Q: How can a binder grip a target helix that mixes greasy side chains with acidic ones, next to a loop bearing an arginine? The target is a DUF3768 domain-containing protein from a Hyphomicrobiales bacterium.

Target: MEQLNYKIAQLNDECRQSGGRIGRLMLTEGFKVTFPIVDIAEINELVATYNDFNEENDPHSEHDMGFFDYQNYKIIWRIDYYDIDLNYRSEDPSNSQITTRVLTIMLASNY

Starting minibinder: QSFFDELEEVAEEFAERHNVRVKVVDDPEYDEDLGMNVYYVYVYDPDDEDFDEDNYLGELTYYAEDEDDDDFIFLIFLLVRLIRKLKNN

Predicted structure:
């Protein structure tokens, strides 16, 4: 596992490891209709424990997206940075006081 | 009907998936200081015939406002906490 001391990556890891409780969890419609709620919870836990970051999939070491297989599906997760009101992109993603992190989980086929 | 009914249904799905038994306490308490309902969910061994508050696999105390917002997301977070309790116990 490679870890860089970036503030943004640290905040992203906290959001992800909380399953989006720190910030906000969003599920795409295609993802929600594909799985029973107990599978969605399992997938959310798999996102929380995800650590497969490398130079190919995370070239800026921000820890802001990833993917993995669940059953016969490829799951994608990503973190986007919005202001507190979720109206516009955040002006400073390293400042948690003005940023809401949105963790989105989706199927690769819906990307 | 109510958030409690949804919680029971989801807890039963969890119990079936993970081969455990679940007890959702029927009478949630309202905490006036927090302005929230307090729910108790216990997870215990499928071989136990009776629930025992002193001997269970996992416990979750969940606080929810009286307002019915984002129940689906809250149920996901409850389930994740139960999954983690099973893994750690």
């Amino acid at each position: 596992m490679e870890q860089l001391n970036y503030k943004i990556a640290q905040l992203n890891d906290e959001c992800r490891q909380s399953g989006g409780r720190i910030g906000r969890l969003m599920l795409t419609e295609g993802f929600k209709v594909t799985f029973p709620i107990v599978d969605i919870a399992e997938i959310n836990e798999l996102v929380a424990t995800y650590n497969d970051f490398n130079e190919e999939n995370d070239p800026h070491s921000e820890h802001d997206m990833g993917f993995f297989d669940y059953q016969n599906y490829k799951i994608i997760w990503r973190i986007d940075y919005y202001d507190i009101d979720l109206n516009y992109r955040s002006e400073d993603p390293s400042n948690s006081q003005i940023t809401t992190r949105v963790l989105t989980i989706m199927l690769a086929s819906n990307y | 009907q109510s958030f409690f009914d949804e919680l029971e249904e989801v807890a039963e799905e969890f119990a079936e998936r993970h081969n455990v038994r679940v007890k959702v306490v029927d009478d949630p308490e309202y905490d006036e200081d927090l302005g929230m309902n307090v729910y108790y969910v216990y997870v215990y061994d499928p071989d136990d015939e009776d629930f025992d508050e002193d001997n269970y696999l996992g416990e979750l105390t969940y606080y929810a406002e009286d307002e019915d917002d984002d129940d689906f997301i809250f149920l996901i977070f409850l389930l994740v906490r139960l999954i983690r309790k099973l893994k750690n116990n």

A: It must bury nonpolar surface without stranding charges. The binder's first helix starts against target Ile37, Val38, Asp39 and Glu42, while its second reaches from target Leu25 and Ile37 to Glu45. All structures and outcomes here are computed, not measured.

Q: Does Phe72Val/Ile73Val/Ile76Trp/Arg84Phe make a better or a worse binder?

A: A far worse one, by prediction. In the second helix, Val72 keeps only target Ile37, Trp76 merely grazes target Ala41, and Phe84 loses the salt bridge to target Glu45. Nonpolar packing and charge pairing suffer together.

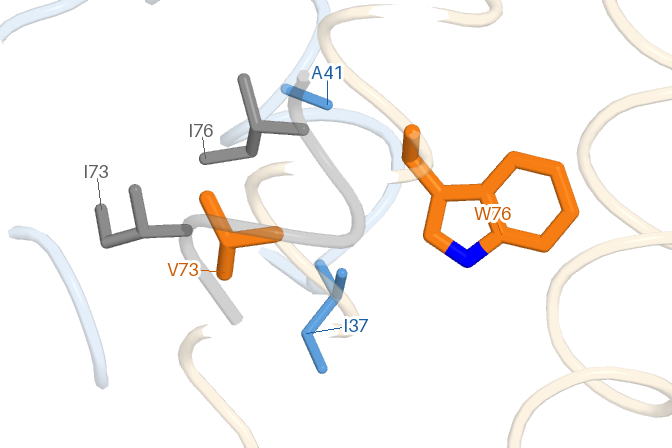
Ile73Val and Ile76Trp near target Ile37 and Ala41, with old side chains gray, new ones orange and target residues blue. The close-ups each come from a single predicted structure, whose polar contacts are dashed; the text follows the consensus of the predictions, so the two can differ.

Q: Following Phe77Met/Arg81Tyr, how does the binder compare with the start?

A: It is predicted to bind far worse. Phe77 originally rests on target Arg21 and Leu25, but the variant has no reliable placement, so contacts cannot explain the result.

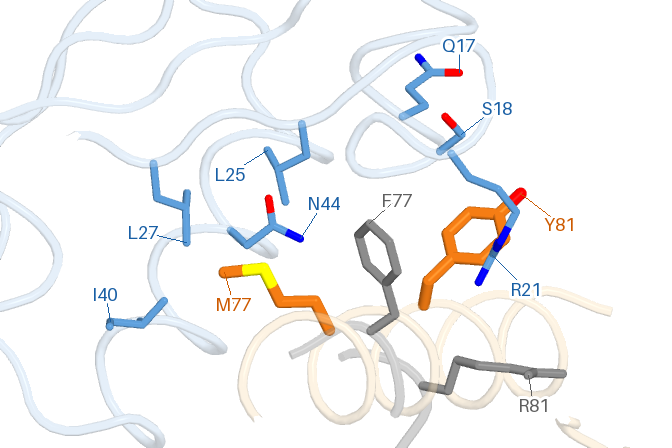
Phe77Met/Arg81Tyr with target Arg21 and Leu25.

Q: Which way should Ile73Leu/Phe74His shift affinity?

A: Sharply upward in the prediction, making this the best design so far. Phe74 has no lasting contact, whereas His74 packs against target Arg21 and hydrogen-bonds to it. Binder Asp71 gains a salt bridge to that arginine, while Leu73 only brushes the nonpolar patch. Polar partners for the arginine plausibly help, though neither change is tested alone.

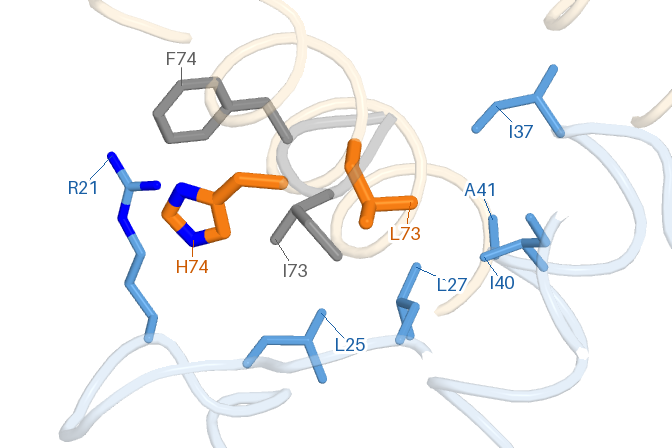
Ile73Leu/Phe74His near target Arg21, Leu25 and Ile40.

Q: Where does affinity move with His18Tyr/Ile76Leu?

A: Upward, as modelled, and both changes carry forward. Tyr18, in the first helix, preserves the hydrogen bond to target Glu42; Leu76 keeps target Ile37 but leaves Ala41. The gain may be indirect, since binder Arg17 now also pairs with target Glu42 and hydrogen-bonds to target Tyr70.

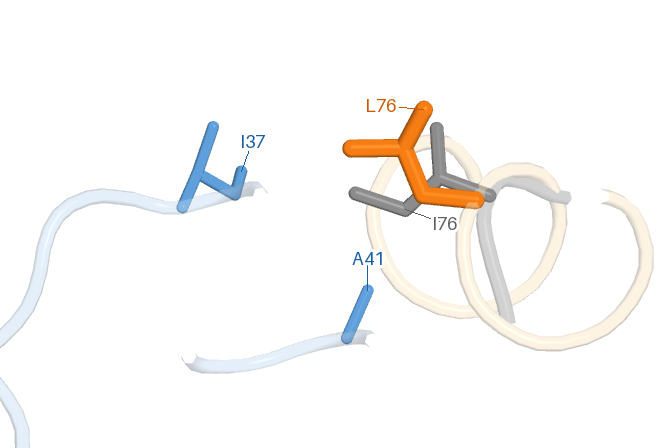
Ile76Leu beside target Ile37 and Ala41.

Q: Is the binder better or worse with Val10Trp/Arg17Lys?

A: Worse, by prediction. Trp10 packs on target Ile37 instead of Val38. Lys17 keeps the salt bridges to target Asp39 and Glu42 but loses the bond to Tyr70. Either the added bulk or the shorter cation could be responsible.

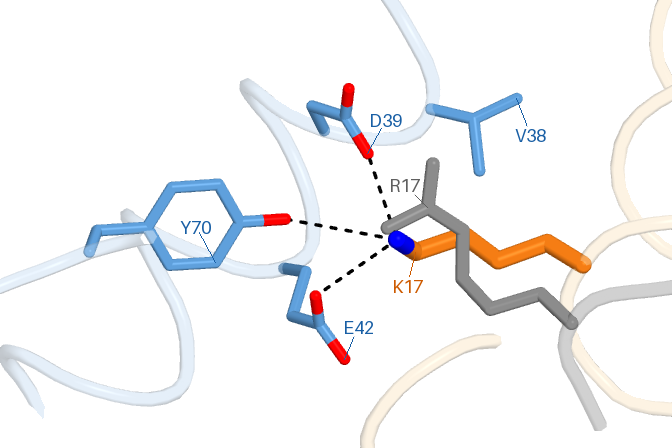
Arg17Lys among target Val38, Asp39, Glu42 and Tyr70.

Q: How does Arg17Ala/Leu76Ala compare with the best design so far?

A: Predicted binding is far worse. Ala17 cannot pair with target Asp39 or Glu42, probably a costly loss. Ala76 still meets target Ile37, though with less surface to bury.

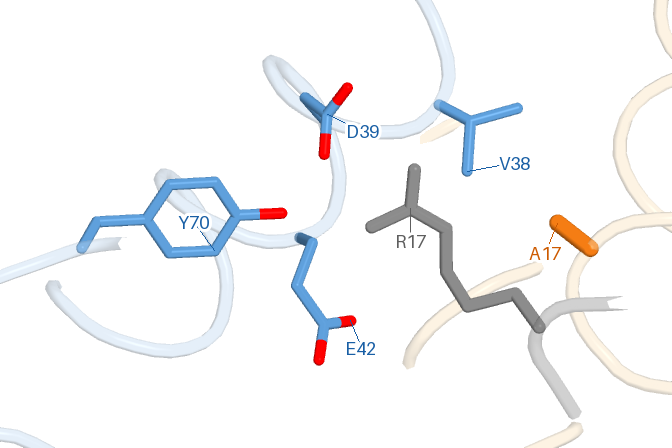
Arg17Ala facing target Val38, Asp39 and Glu42.

Q: What shift is expected from Glu13Gln/Ala64Thr/Phe72Leu/Arg81Lys?

A: Affinity likely rises, and this becomes the best design so far. Gln13 still packs on target Val38 but removes a negative charge near Asp39, plausibly easing repulsion. Leu72 retains target Ile37, and Lys81 retains the bridge to target Glu45 while losing a bond to the target's Gln17 backbone. Thr64, on a strand, makes no lasting contact. The credit cannot be divided.

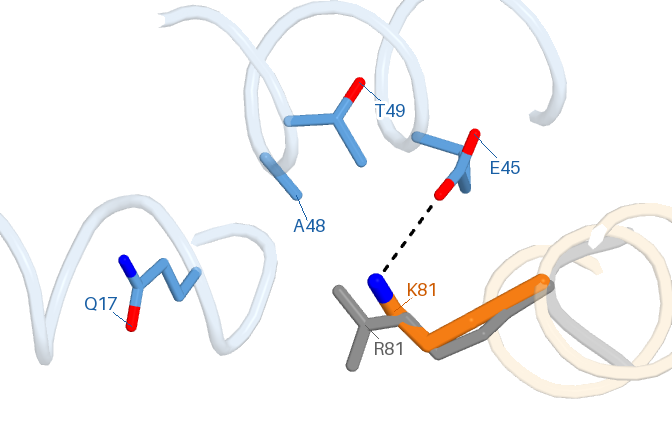
Arg81Lys near target Gln17 and Glu45.

Q: Which direction does affinity take with Leu76Met/Arg84Lys?

A: Downward, in the prediction. Met76 still meets target Ile37. Lys84 preserves the bridges to target Glu42 and Glu45 but loses arginine's hydrogen bond to the Glu42 backbone and its packing on Leu46. Arginine's broad, flat tip may supply more than charge.

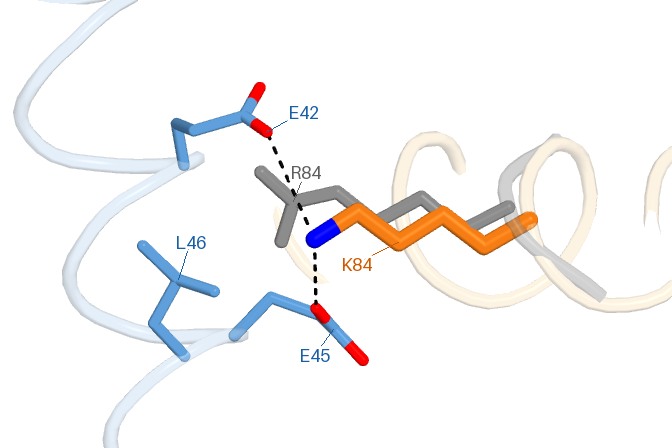
Arg84Lys beside target Glu42, Glu45 and Leu46.

Q: Does Tyr18Arg/Phe77Leu improve or worsen the binder?

A: It is predicted to be far worse. Binder Phe77 now spans target Ser18, Gly19, Asn44, Glu45 and Ala48; leucine reaches only Asn44 and Glu45. Binder Arg18 bridges to target Glu42, but neighbouring Arg17 loses its own bridge there, so the extra cation may simply compete.

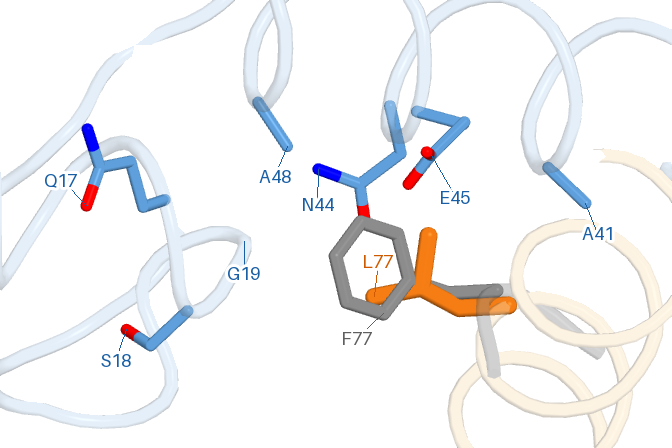
Phe77Leu among target Ser18, Gly19, Asn44, Glu45 and Ala48.

Q: How does the binder fare following Arg17Ile/Asp70Tyr?

A: Far worse, as modelled. Ile17 forfeits the bridges to target Asp39 and Glu42, and binder Tyr18 loses Glu42 too. The binder's new Tyr70 only skims the region around target Arg21. A greasy side chain seems ill suited to facing these acids.

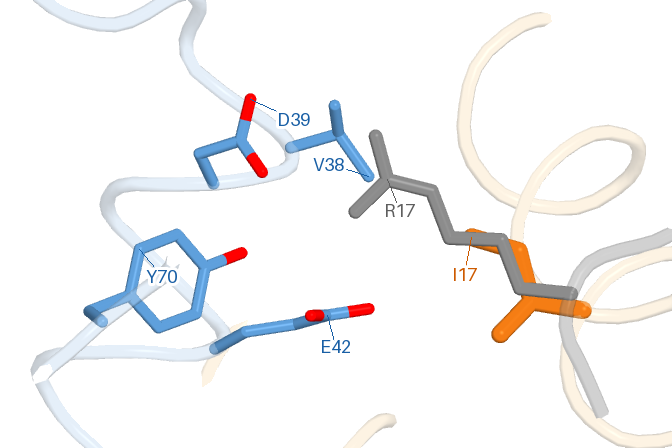
Arg17Ile facing target Val38, Asp39 and Glu42.

Q: Which way should affinity go with Leu76Phe/Phe77Leu?

A: Steeply downward, by prediction. Phe76 gains no partner beyond target Ile37, and Leu77 again loses target Ser18, Gly19 and Ala48. Moving the ring one position apparently cannot replace that coverage.

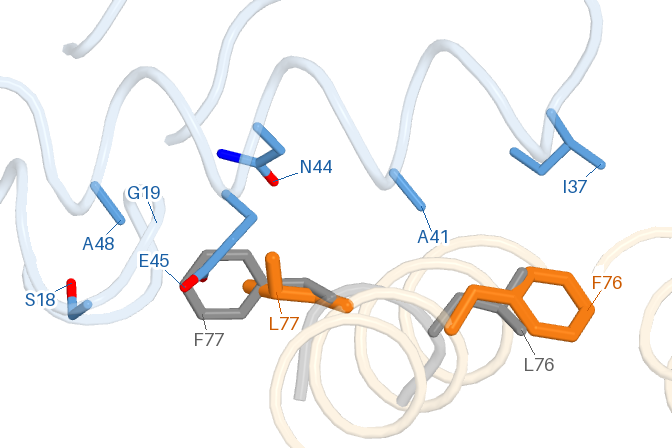
Leu76Phe/Phe77Leu near target Ser18, Ile37 and Ala48.

Q: Where does Arg17Lys/Phe77Leu take affinity?

A: Far down, in the prediction. Lys17 keeps its bridges to the target's acids, but Leu77 shows the same shrunken footprint. As in every Phe77Leu trial, binder Tyr62 loses its hydrogen bond to target Arg21. That recurrence implicates the missing ring, although the change never appears alone.

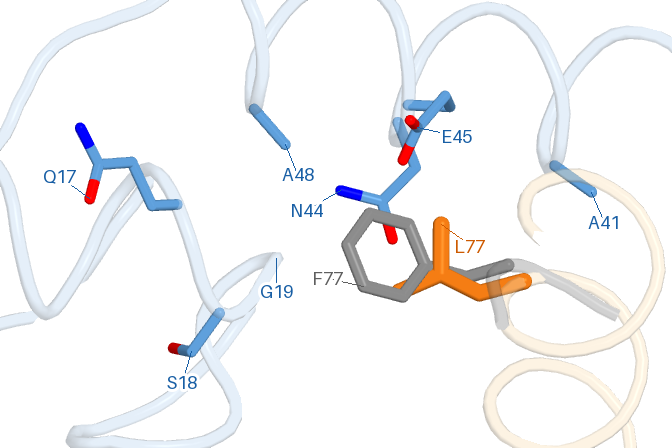
Phe77Leu with target Ser18, Gly19, Asn44 and Glu45.

Q: Does Val10Ile/Phe14His give a better or a worse binder?

A: Neither; predicted binding stays comparable, and the changes are not kept. In the first helix, Ile10 adds target Ile37 to its Val38 contact, and His14 adds a hydrogen bond to target Glu42, while binder Arg17 loses packing there. Extra contacts need not bring a net gain.

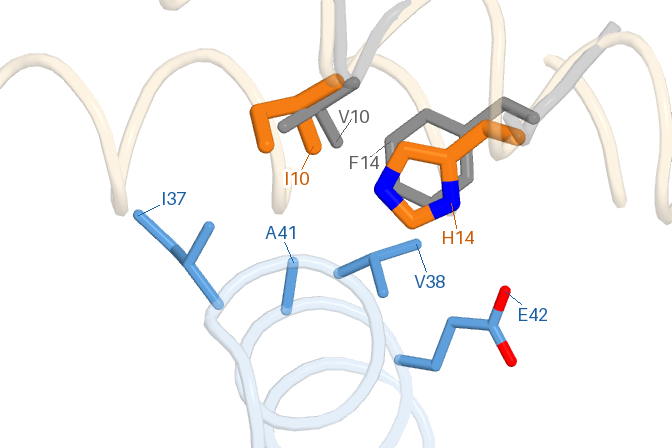
Val10Ile/Phe14His beside target Ile37, Val38 and Glu42.

Q: Following Val10His/Thr61Ile, how does binding compare?

A: It is predicted to be far worse, with no trustworthy pose to explain why. Val10 normally packs on target Val38, where polar histidine might fit poorly, while Thr61 lies on a strand without lasting target contact.

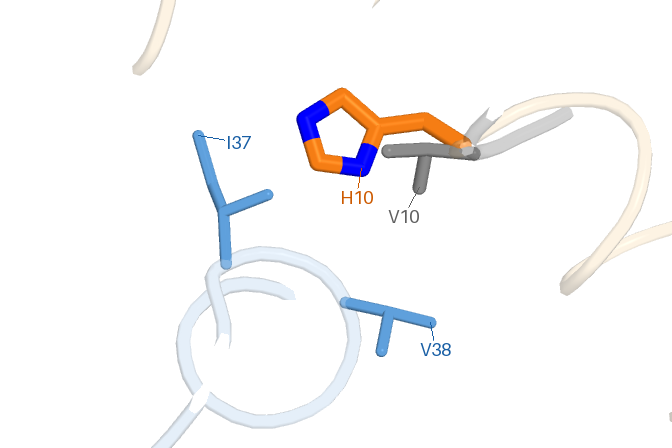
Val10His, laid onto the earlier pose, near target Ile37 and Val38.

Q: What shift is expected from Thr61Ile/Asp71Asn/Leu73Ile/His74Phe?

A: Affinity likely drops sharply. Asn71 reduces the salt bridge with target Arg21 to a hydrogen bond, and Phe74 packs on that arginine without bonding to it. Ile73 trades target Ala41 for Ile37, and Ile61 makes no steady contact. Weaker polar pairing around the arginine is a reasonable, unisolated explanation.

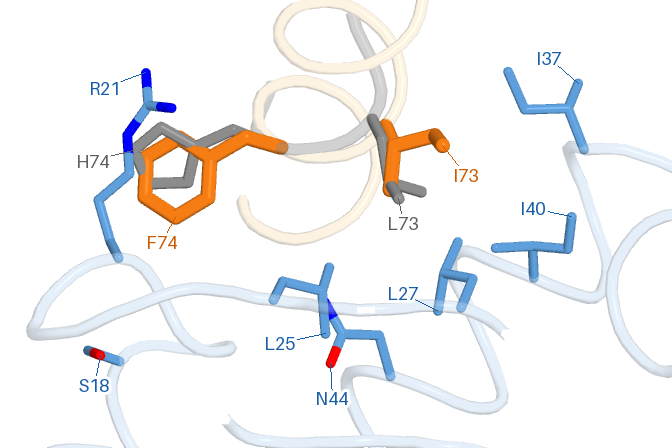
Leu73Ile and His74Phe near target Arg21, Ile37 and Ile40.

Q: Which direction does affinity move with Leu72Val/Lys81Tyr?

A: Far downward, as modelled. Tyr81 lies against target Glu45 but cannot form lysine's salt bridge. Val72 still meets target Ile37, yet binder Val10, Gln13 and Phe14 all lose target Val38, suggesting a disturbance beyond the changed positions.

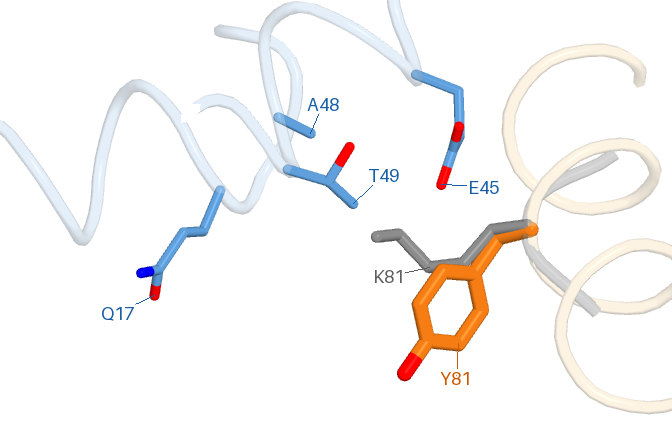
Lys81Tyr beside target Glu45, Ala48 and Thr49.

Q: Which design is best overall?

A: The one combining Ile73Leu/Phe74His, His18Tyr/Ile76Leu and Glu13Gln/Ala64Thr/Phe72Leu/Arg81Lys. It is predicted to bind far better than the start, with a confidently modelled interface.

Final design: QSFFDELEEVAEQFAERYNVRVKVVDDPEYDEDLGMNVYYVYVYDPDDEDFDEDNYLGELTYYTEDEDDDDLLHLLFLLVKLIRKLKNN

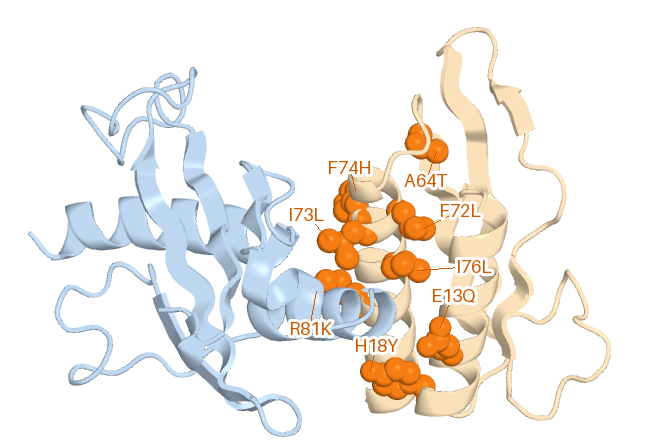
The final complex, with the target pale blue, the binder pale orange and side chains that differ from the start as orange spheres.

Q: What does this target want from a binder?

A: The predictions favor a nonpolar centre bordered by matched charges. Binder leucines at 72, 73 and 76 cover target Ile37, Ile40 and Ala41, valine or isoleucine at 10 meets target Val38, and Phe77 spans the surface between target Ser18 and Ala48.

Along the target's acidic stretch of Asp39, Glu42 and Glu45, they favor binder arginines at 17 and 84, a cation at 81, hydrogen-bonding Tyr18 and neutral Gln13. Target Arg21 is best served by binder Asp71, His74 and Tyr62.

Since the changes come in groups, the cautions are inferences: avoid removing those charges, swapping either arginine for lysine, giving up the ring at 77, or putting very small or aromatic side chains at 76.